Recognition of an insect cytidine deaminase by a nanobody

A phenylalanine, set just after a glutamine and an aspartate, marked one loop of the cytidine deaminase from Ditrysia that served as the target. The surrounding surface included the N-terminal segment and several more aspartates. The binder was a 122-residue nanobody, numbered here sequentially along its chain. All structures and effects on binding were computed, not measured.

Target sequence: MDNFKIVDFNSLSEHVQNLIKTAAEVRKRSYCPYSNFAVGCAIFTEEEGKVYTGCNIENSTLSPTLCAERTAIGKAVSEGHLKFKTVAVVAHQQDFTAPCGVCRQTLSEFRGSDGDIEVFLSRPTFDDVLCTTLSNLLPLSYISYKKDNIL

Starting nanobody: QVQLAESGGGLVQAGGSLRLSCAASGRLDSSGTTGWFRQAPGKERDFVAGIYSDDDSTYYADSVKGRFTITRDNYKNTLYLQMDSLKPEDTAVYYCKGLDASGNPLGAKTVWGQGTLVTVSS

Structure prediction before any mutation:
């Protein structure tokens, strides 16, 4: 089986389409004066079905930059949501924009009850959407160390 | 790069049938969907039917469900649209859509055909 699908935006469920549109809307508020590359993220939580959004917040020294994904995670966790079902990321370039490694690892802490998170990568033009999962983006991920497994 | 060529359009009476073909000049990536869109005069290009390349499952716009059938022949790199019970409102230029993902999947590009005209007369 393929680790991803690239589908037409119109083939997606209404729920997923709305999540992508929500990420596209928050993208407009990005603070990205150094790259001029705006990114938006929307997280659908497992409990209560809440949606939390974030946009990238750049820093002149680069390293302190907060990605759209981590901004959205921070809001969701601060509101008491620790399990995520679905994440949409929207950026305007020809290639699909995948979460960076730090964002993938940060998302992995908040996997849903099925042990995964659905991930949708879109452009704000709503043409094609790359559909995948966190497990495909971060294989063999560190989850937690287990005291009784230490040799 | 990969080019798509539609054929099979024409004039047909309402209630009639047509079969459209879309031939690819090269290999298309099978990791996504391919499909058909249509554009009536003065309107935006609308989705008609698509097929997922990994399991061949199909999906349709509500306006064509039960009347149109999409199929694919992977050996010939050809996509088909069987259109039955045609209505005047189906009159449009029909476009084939594919994906060229010969490189990195993140860099997959949409490819459109030139279009084929379908006219349904009452």
């Amino acid at each position: 089986m393929d680790n991803f699908k690239i589908v037409d935006f119109n083939s997606l469920s209404e729920h997923v389409q709305n999540l992508i549109k929500t990420a596209a809307e928050v993208r407009k508020r990005s603070y990205c004066p150094y790259s001029n590359f705006a990114v938006g993220c929307a997280i659908f939580t497992e409990e209560e079905g809440k949606v939390y959004t974030g946009c990238n917040i750049e820093n002149s020294t680069l390293s302190p930059t907060l990605c759209a994904e981590r901004t959205a995670i921070g809001k969701a966790v601060s509101e008491g949501h620790l399990k995520f079902k679905t994440v949409a990321v929207v950026a305007h370039q020809q290639d699909f924009t995948a979460p960076c490694g730090v964002c993938r690892q940060t998302l992995s802490e908040f996997r849903g009850s099925d042990g995964d998170i659905e991930v949708f990568l879109s452009r704000p033009t709503f043409d094609d959407v790359l559909c995948t999962t966190l497990s495909n983006l971060l294989p063999l991920s560190y989850i937690s160390y287990k005291k009784d497994n230490i040799l | 790069q990969v080019q798509l060529a539609e054929s099979g359009g024409g004039l047909v009476q309402a209630g009639g049938s047509l079969r459209l073909s879309c031939a690819a000049s090269g290999r298309l990536d099978s990791s996504g969907t391919t499909g058909w869109f249509r554009q009536a005069p003065g309107k935006e290009r609308d989705f008609v039917a698509g097929i997922y390349s990994d399991d061949d499952s199909t999906y349709y716009a509500d306006s064509v469900k039960g009347r149109f059938t999409i199929t694919r022949d992977n050996y010939k790199n050809t996509l088909y649209l069987q259109m039955d019970s045609l209505k005047p409102e189906d009159t449009a230029v029909y476009y084939c859509k594919g994906l060229d993902a010969s490189g990195n999947p993140l860099g997959a590009k949409t490819v459109w055909g030139q279009g084929t005209l379908v006219t349904v007369s009452s």

The starting nanobody could not be placed on the target with confidence. Each mutant was compared with the parent sequence, meaning the best design up to that point.

Modeling suggested that K97->S, in the binder's CDR3, loosened binding relative to the parent sequence. The edit replaced a long, positive side chain with a short hydroxyl. Neither version had a dependable pose, so no contact could explain the result, and K97 stayed.

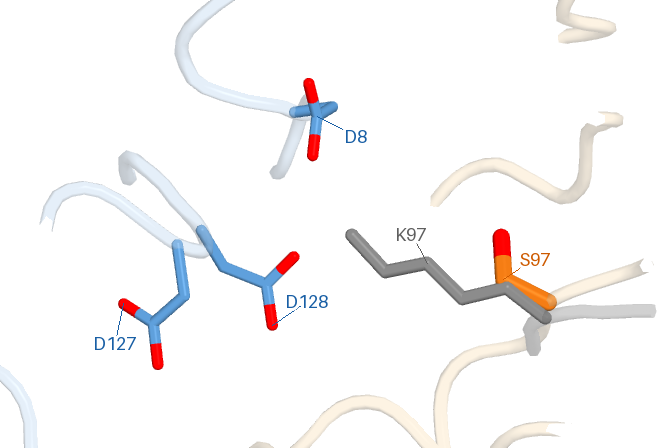
The binder's K97->S edit near target D8, D127 and D128, with the old side chain gray, the new one orange and target residues blue. Dashes in these pictures mark polar contacts in a single prediction; the text follows the consensus of the predictions, so the two can differ.

For S31->W, in CDR1, the predicted outlook for binding was neutral. The bulky indole left the placement of the nanobody as uncertain as the serine had, and the edit was dropped.

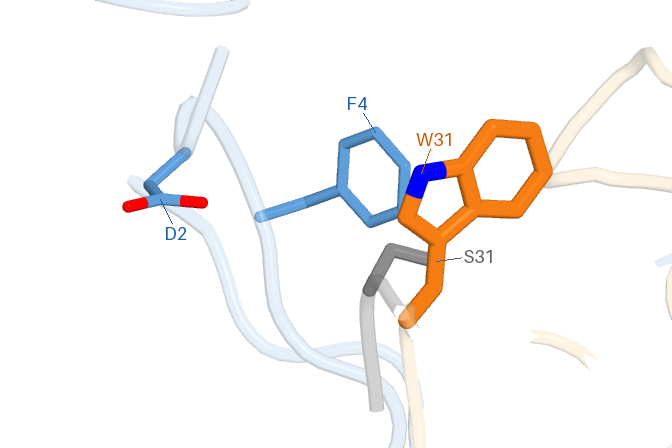
S31->W beside target D2 and F4.

According to the prediction, the CDR3 mutant G107->R bound about as well as the parent sequence. An added positive charge produced no reliable pose, and the glycine remained.

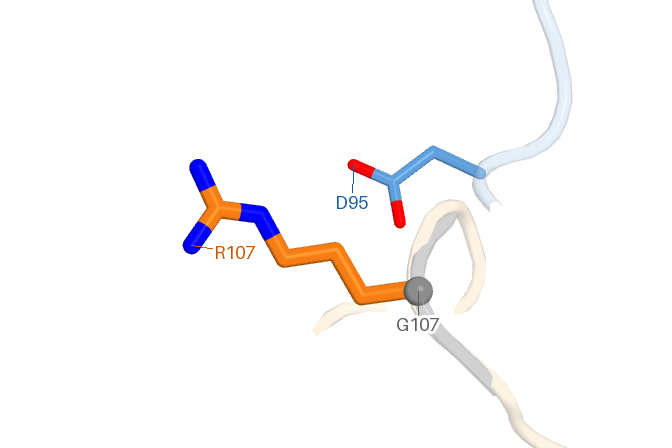
G107->R beside target D95.

The model indicated that D29->V in CDR1, together with K109->R in CDR3, tightened binding. A defined pose emerged, in which the binder's R109 lay against target Q94 and formed a salt bridge with D95, while V29 made no lasting contact. Arginine's broad guanidinium group suits a carboxylate, and removing an aspartate may also have eased the approach to an acidic surface. The two effects could not be separated, and both edits were carried forward.

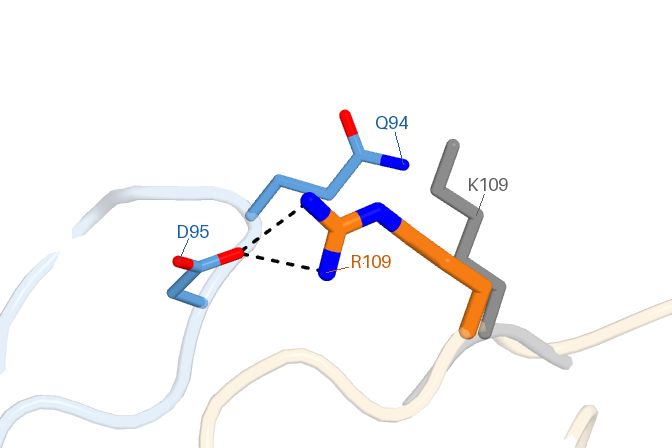
K109->R beside target Q94 and D95.

The computed outlook for S31->V was unfavorable. In the parent sequence, the binder's S31 hydrogen-bonded to target D2, rested against F4 and shared a main-chain hydrogen bond with I6. With valine, the pose became uncertain again. Valine has no hydroxyl, and its branched side chain may have crowded a spot where the two backbones met. The serine was kept.

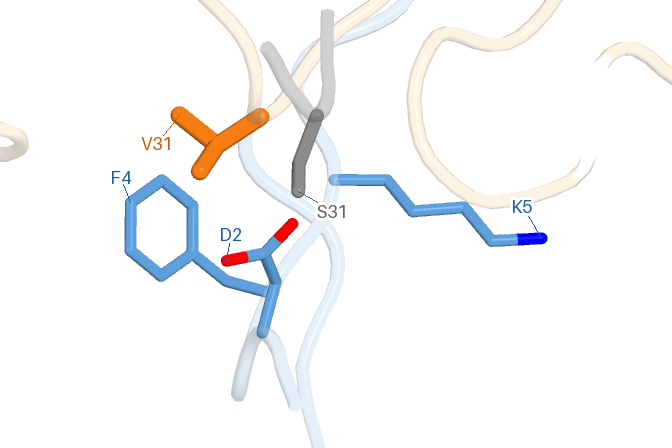
S31->V beside target D2, F4 and K5.

The CDR3 mutant L106->Y was predicted to bind much like the parent sequence. Leucine packed against target F96 and A98, whereas tyrosine lay against L130 instead. Both made the same main-chain hydrogen bond with F96. One nonpolar contact seemed to have been traded for another of similar worth, and L106 stayed.

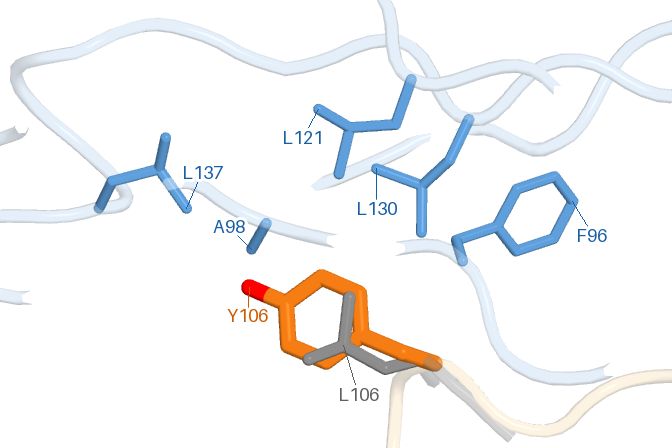
L106->Y among target F96, A98, L121, L130 and L137.

In the modeled complex, the CDR3 edit D100->E tightened binding greatly. Yet neither acid held a steady contact with the target. Elsewhere, the binder's S31 gained a hydrogen bond to the backbone of target F4, and its Y52 settled against S11 and bonded to that residue's backbone, while its Y59 lost touch with D8. The extra methylene may have acted through the shape of the loop, but the contacts did not account for so large a gain. E100 entered the parent sequence.

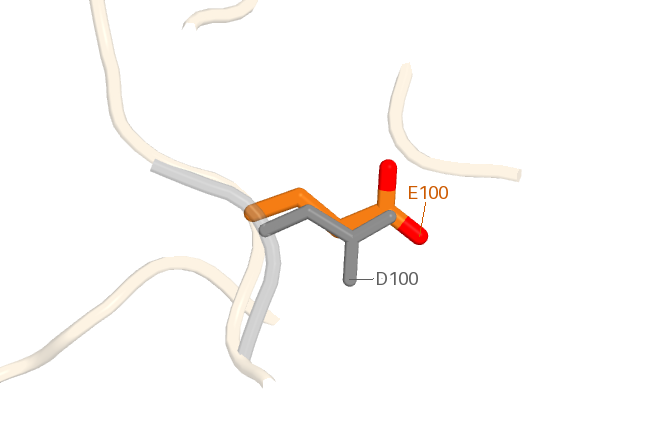
D100->E, with no target residue close enough to be drawn.

For the neighboring edit L99->V, the predicted outlook was favorable. Both side chains packed against target I6 and D128. With valine, the binder's K97 gained a hydrogen bond to the backbone of target D127, while the bond from S31 to the F4 backbone disappeared. A shorter nonpolar side chain perhaps let CDR3 sit more snugly without giving up its partners. V99 was retained.

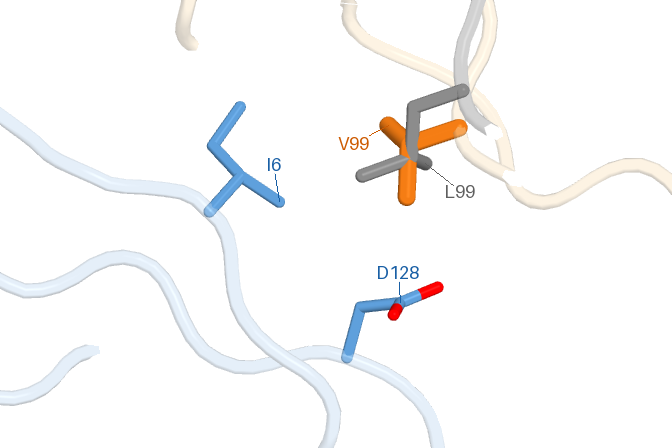
L99->V beside target I6 and D128.

By prediction, the mutant combining Y52->H in CDR2 with G107->R bound better than the parent sequence. Tyrosine had packed on target S11 and hydrogen-bonded to its side chain and backbone, whereas histidine only grazed it. At binder position 107, glycine had scarcely reached target D95, but arginine lay against it and formed a salt bridge, joining R109 on the same carboxylate. That pairing was a plausible source of the gain. It might have needed an established pose, since the same arginine had made no difference earlier, but a contribution from H52 could not be excluded. Both edits were adopted.

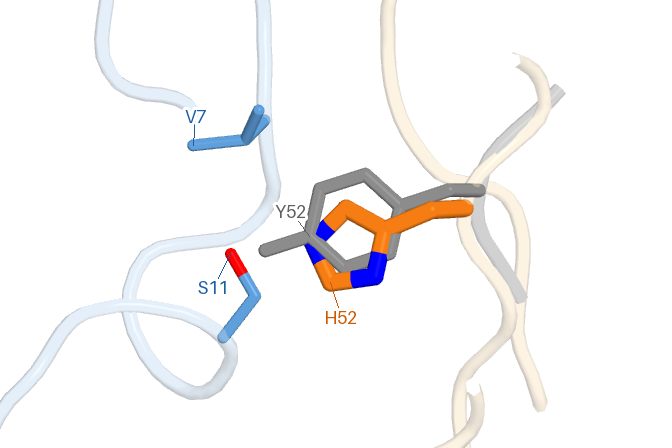
Y52->H beside target V7 and S11.

The model suggested that Y59->R, in CDR2, loosened binding severely. The tyrosine had covered target N10 and S11, in a helical stretch, and arginine kept only S11. The binder's F47 also lost N10, and its T33 lost both its packing on V7 and its hydrogen bond to the D8 backbone. New contacts from binder V29 to target I6 and from S31 to the F4 backbone evidently did not compensate. A flat ring seemed to support this edge of the interface better than a flexible, charged chain, and Y59 stayed.

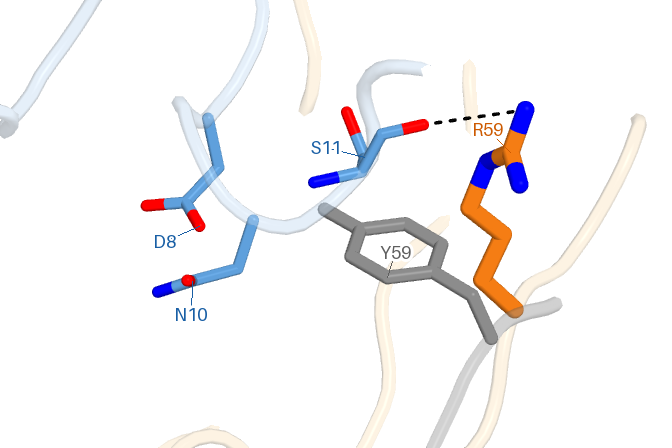
Y59->R beside target D8, N10 and S11.

The computed outlook for Y59->Q with V99->T was strongly unfavorable. Glutamine touched target S11 but not N10. Threonine, close to valine in shape, still packed on target I6 and exchanged packing on D128 for a hydrogen bond. The missing ring may have caused much of the loss, although a hydroxyl next to nonpolar I6 could have added to it. Neither edit was kept.

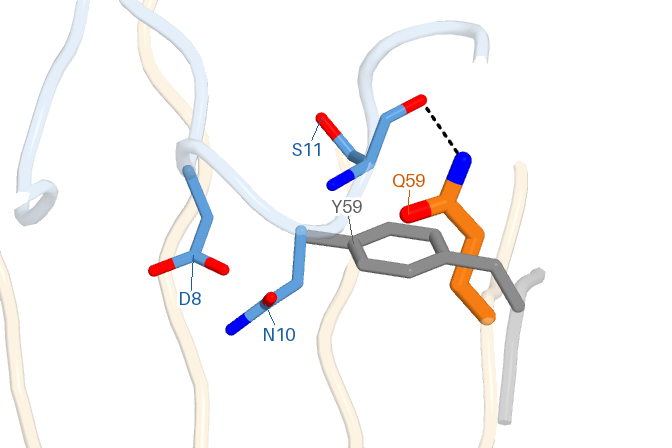
Y59->Q beside target D8, N10 and S11.

The mutant Y59->I was predicted to bind less well than the parent sequence. Isoleucine likewise reached only target S11, although the binder's T33 and F47 both gained packing on D8. Hydrophobic character alone was apparently not enough to replace a ring that spanned both N10 and S11, and the edit was set aside.

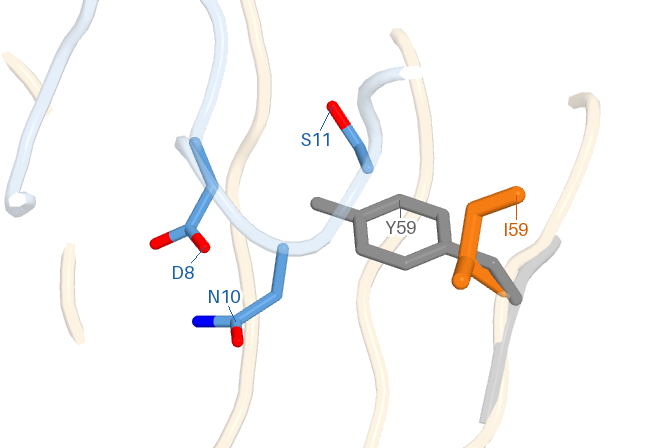
Y59->I beside target D8, N10 and S11.

Modeling indicated that L106->I, paired with the reversion R107->G, weakened binding. Isoleucine preserved the main-chain bond and packing with target F96 but lost A98. Glycine gave up the salt bridge and hardly met target D95, while the binder's S30 gained a hydrogen bond to D2. The result was consistent with a useful role for R107, though the altered branching at 106 may have shared the blame. The parent sequence stood.

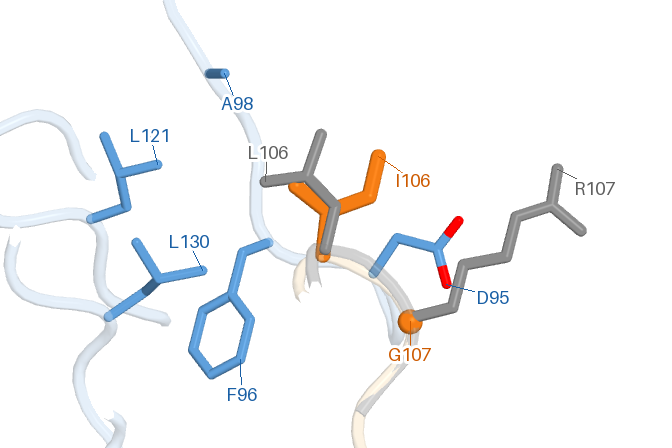
L106->I and R107->G among target D95, F96, A98, L121 and L130.

For Y59->E with L106->M, the predicted outlook was much poorer than for the parent sequence. Glutamate made no stable contact, and its charge may have been unwelcome near target D8. Methionine kept all of leucine's contacts and extended to target L121 and L130. The binder's T33 and K97 lost their hydrogen bonds to the backbones of target D8 and D127, respectively, while S31 regained its bond to that of F4. Any benefit from methionine was hidden within the pair, and both edits were discarded.

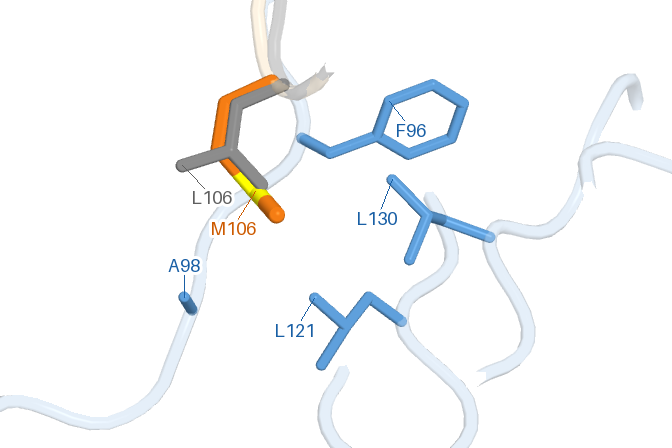
L106->M among target F96, A98, L121 and L130.

According to the prediction, the Y59->F mutant bound about as well as the parent sequence. Phenylalanine covered target N10 and S11 and also touched D8, while the binder's V29 picked up a contact with I6. Read alongside the other edits at this position, the result implied that the aromatic ring mattered and its hydroxyl was dispensable. With no clear gain, tyrosine was retained.

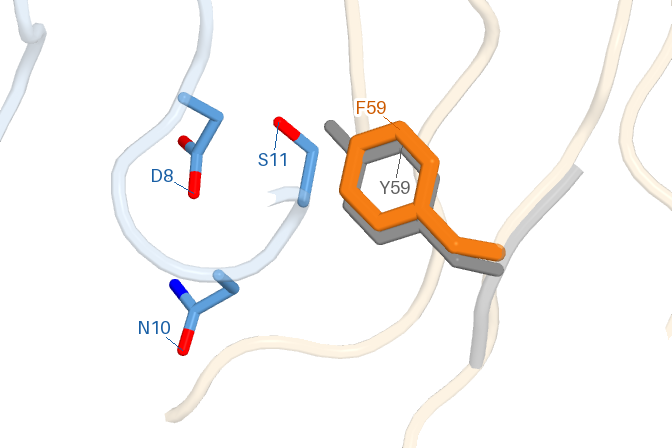
Y59->F beside target D8, N10 and S11.

The modeled complex suggested that S31->E with Y59->N loosened binding sharply. Glutamate kept the main-chain bond to target I6 but lost serine's packing on D2, where like charges might have repelled each other. Asparagine reached target S11 and missed N10. Either change could have been costly, and neither was carried forward.

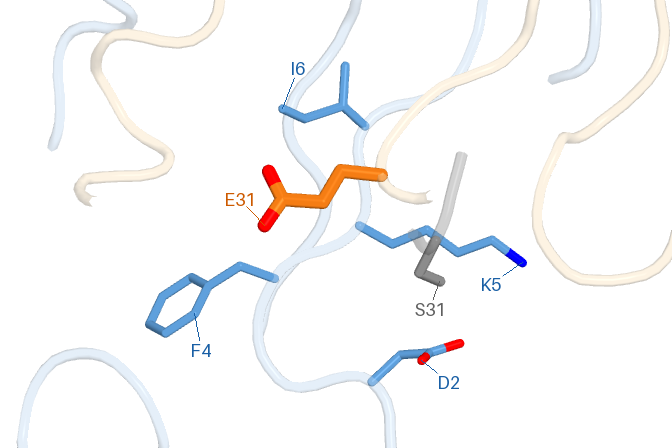
S31->E beside target D2, F4, K5 and I6.

The computed outlook for Y59->R with L106->H was strongly negative. The mutant could no longer be placed with confidence. Arginine at 59 had been very damaging alone but had still allowed a pose, so putting a polar imidazole where leucine had met target F96 and A98 may have unsettled the complex further. The pair was rejected.

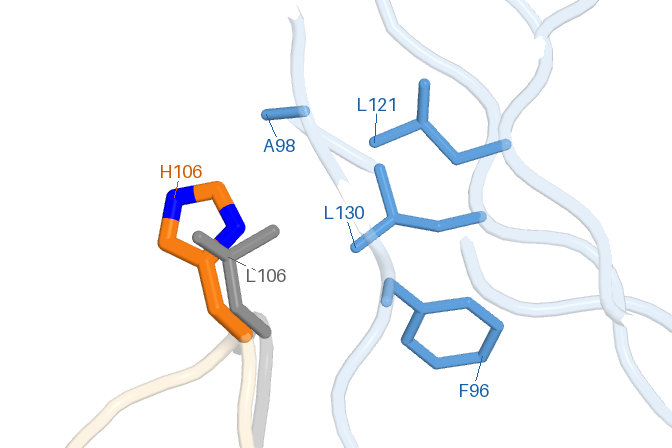
L106->H among target F96, A98, L121 and L130.

The CDR3 mutant A108->V was predicted to bind less well than the parent sequence. Alanine only brushed target I6 and F96, whereas valine packed against F96, R123 and D128. However, the binder's R109 lost both its contact with Q94 and its salt bridge with D95, and S31 lost its packing on D2. The added bulk probably shifted the loop, gaining local packing at the expense of a more valuable charge pair. A108 stayed.

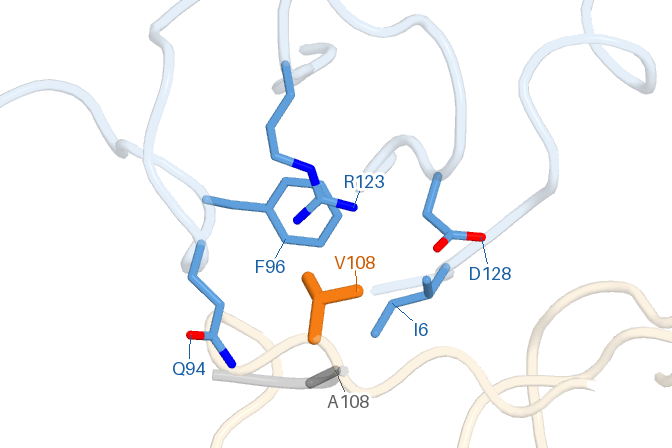
A108->V among target I6, Q94, F96, R123 and D128.

The best design overall carried D29->V, Y52->H, L99->V, D100->E, G107->R and K109->R. It was predicted to bind far better than the starting nanobody, and its interface was modeled with confidence.

Final nanobody: QVQLAESGGGLVQAGGSLRLSCAASGRLVSSGTTGWFRQAPGKERDFVAGIHSDDDSTYYADSVKGRFTITRDNYKNTLYLQMDSLKPEDTAVYYCKGVEASGNPLRARTVWGQGTLVTVSS

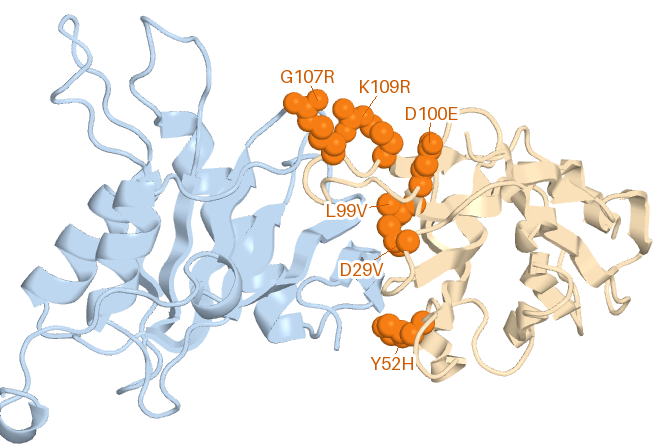
The whole final complex, with the target pale blue, the binder pale orange and the side chains that differ from the start as orange spheres.

The predictions favored a binder that met this target's aspartates with positive charge. Binder R107 and R109 both paired with target D95, and K97 bridged D8 and D128 while bonding to the backbone of D127. Binder T110 added a hydrogen bond to D128, and D54 supplied the opposite charge for target K5. Main-chain hydrogen bonds held the arrangement in register, running from binder S31 and T33 to target I6 and from binder L106 to target F96.

Around those anchors, the predictions favored an aromatic ring at binder position 59, either tyrosine or phenylalanine, lying over target N10 and S11, with framework F47 also against N10. They favored serine at 31, compact valine at 99 against target I6, and leucine at 106 against F96 and A98, where tyrosine was tolerated. Binder P105 covered target F4, and glutamate was preferred to aspartate at 100 for reasons the contacts left open. The changes to avoid were losing the lysine at 97, giving up the ring at 59, and placing valine at 31 or at 108, where a small side chain appeared to leave R109 free to reach target D95.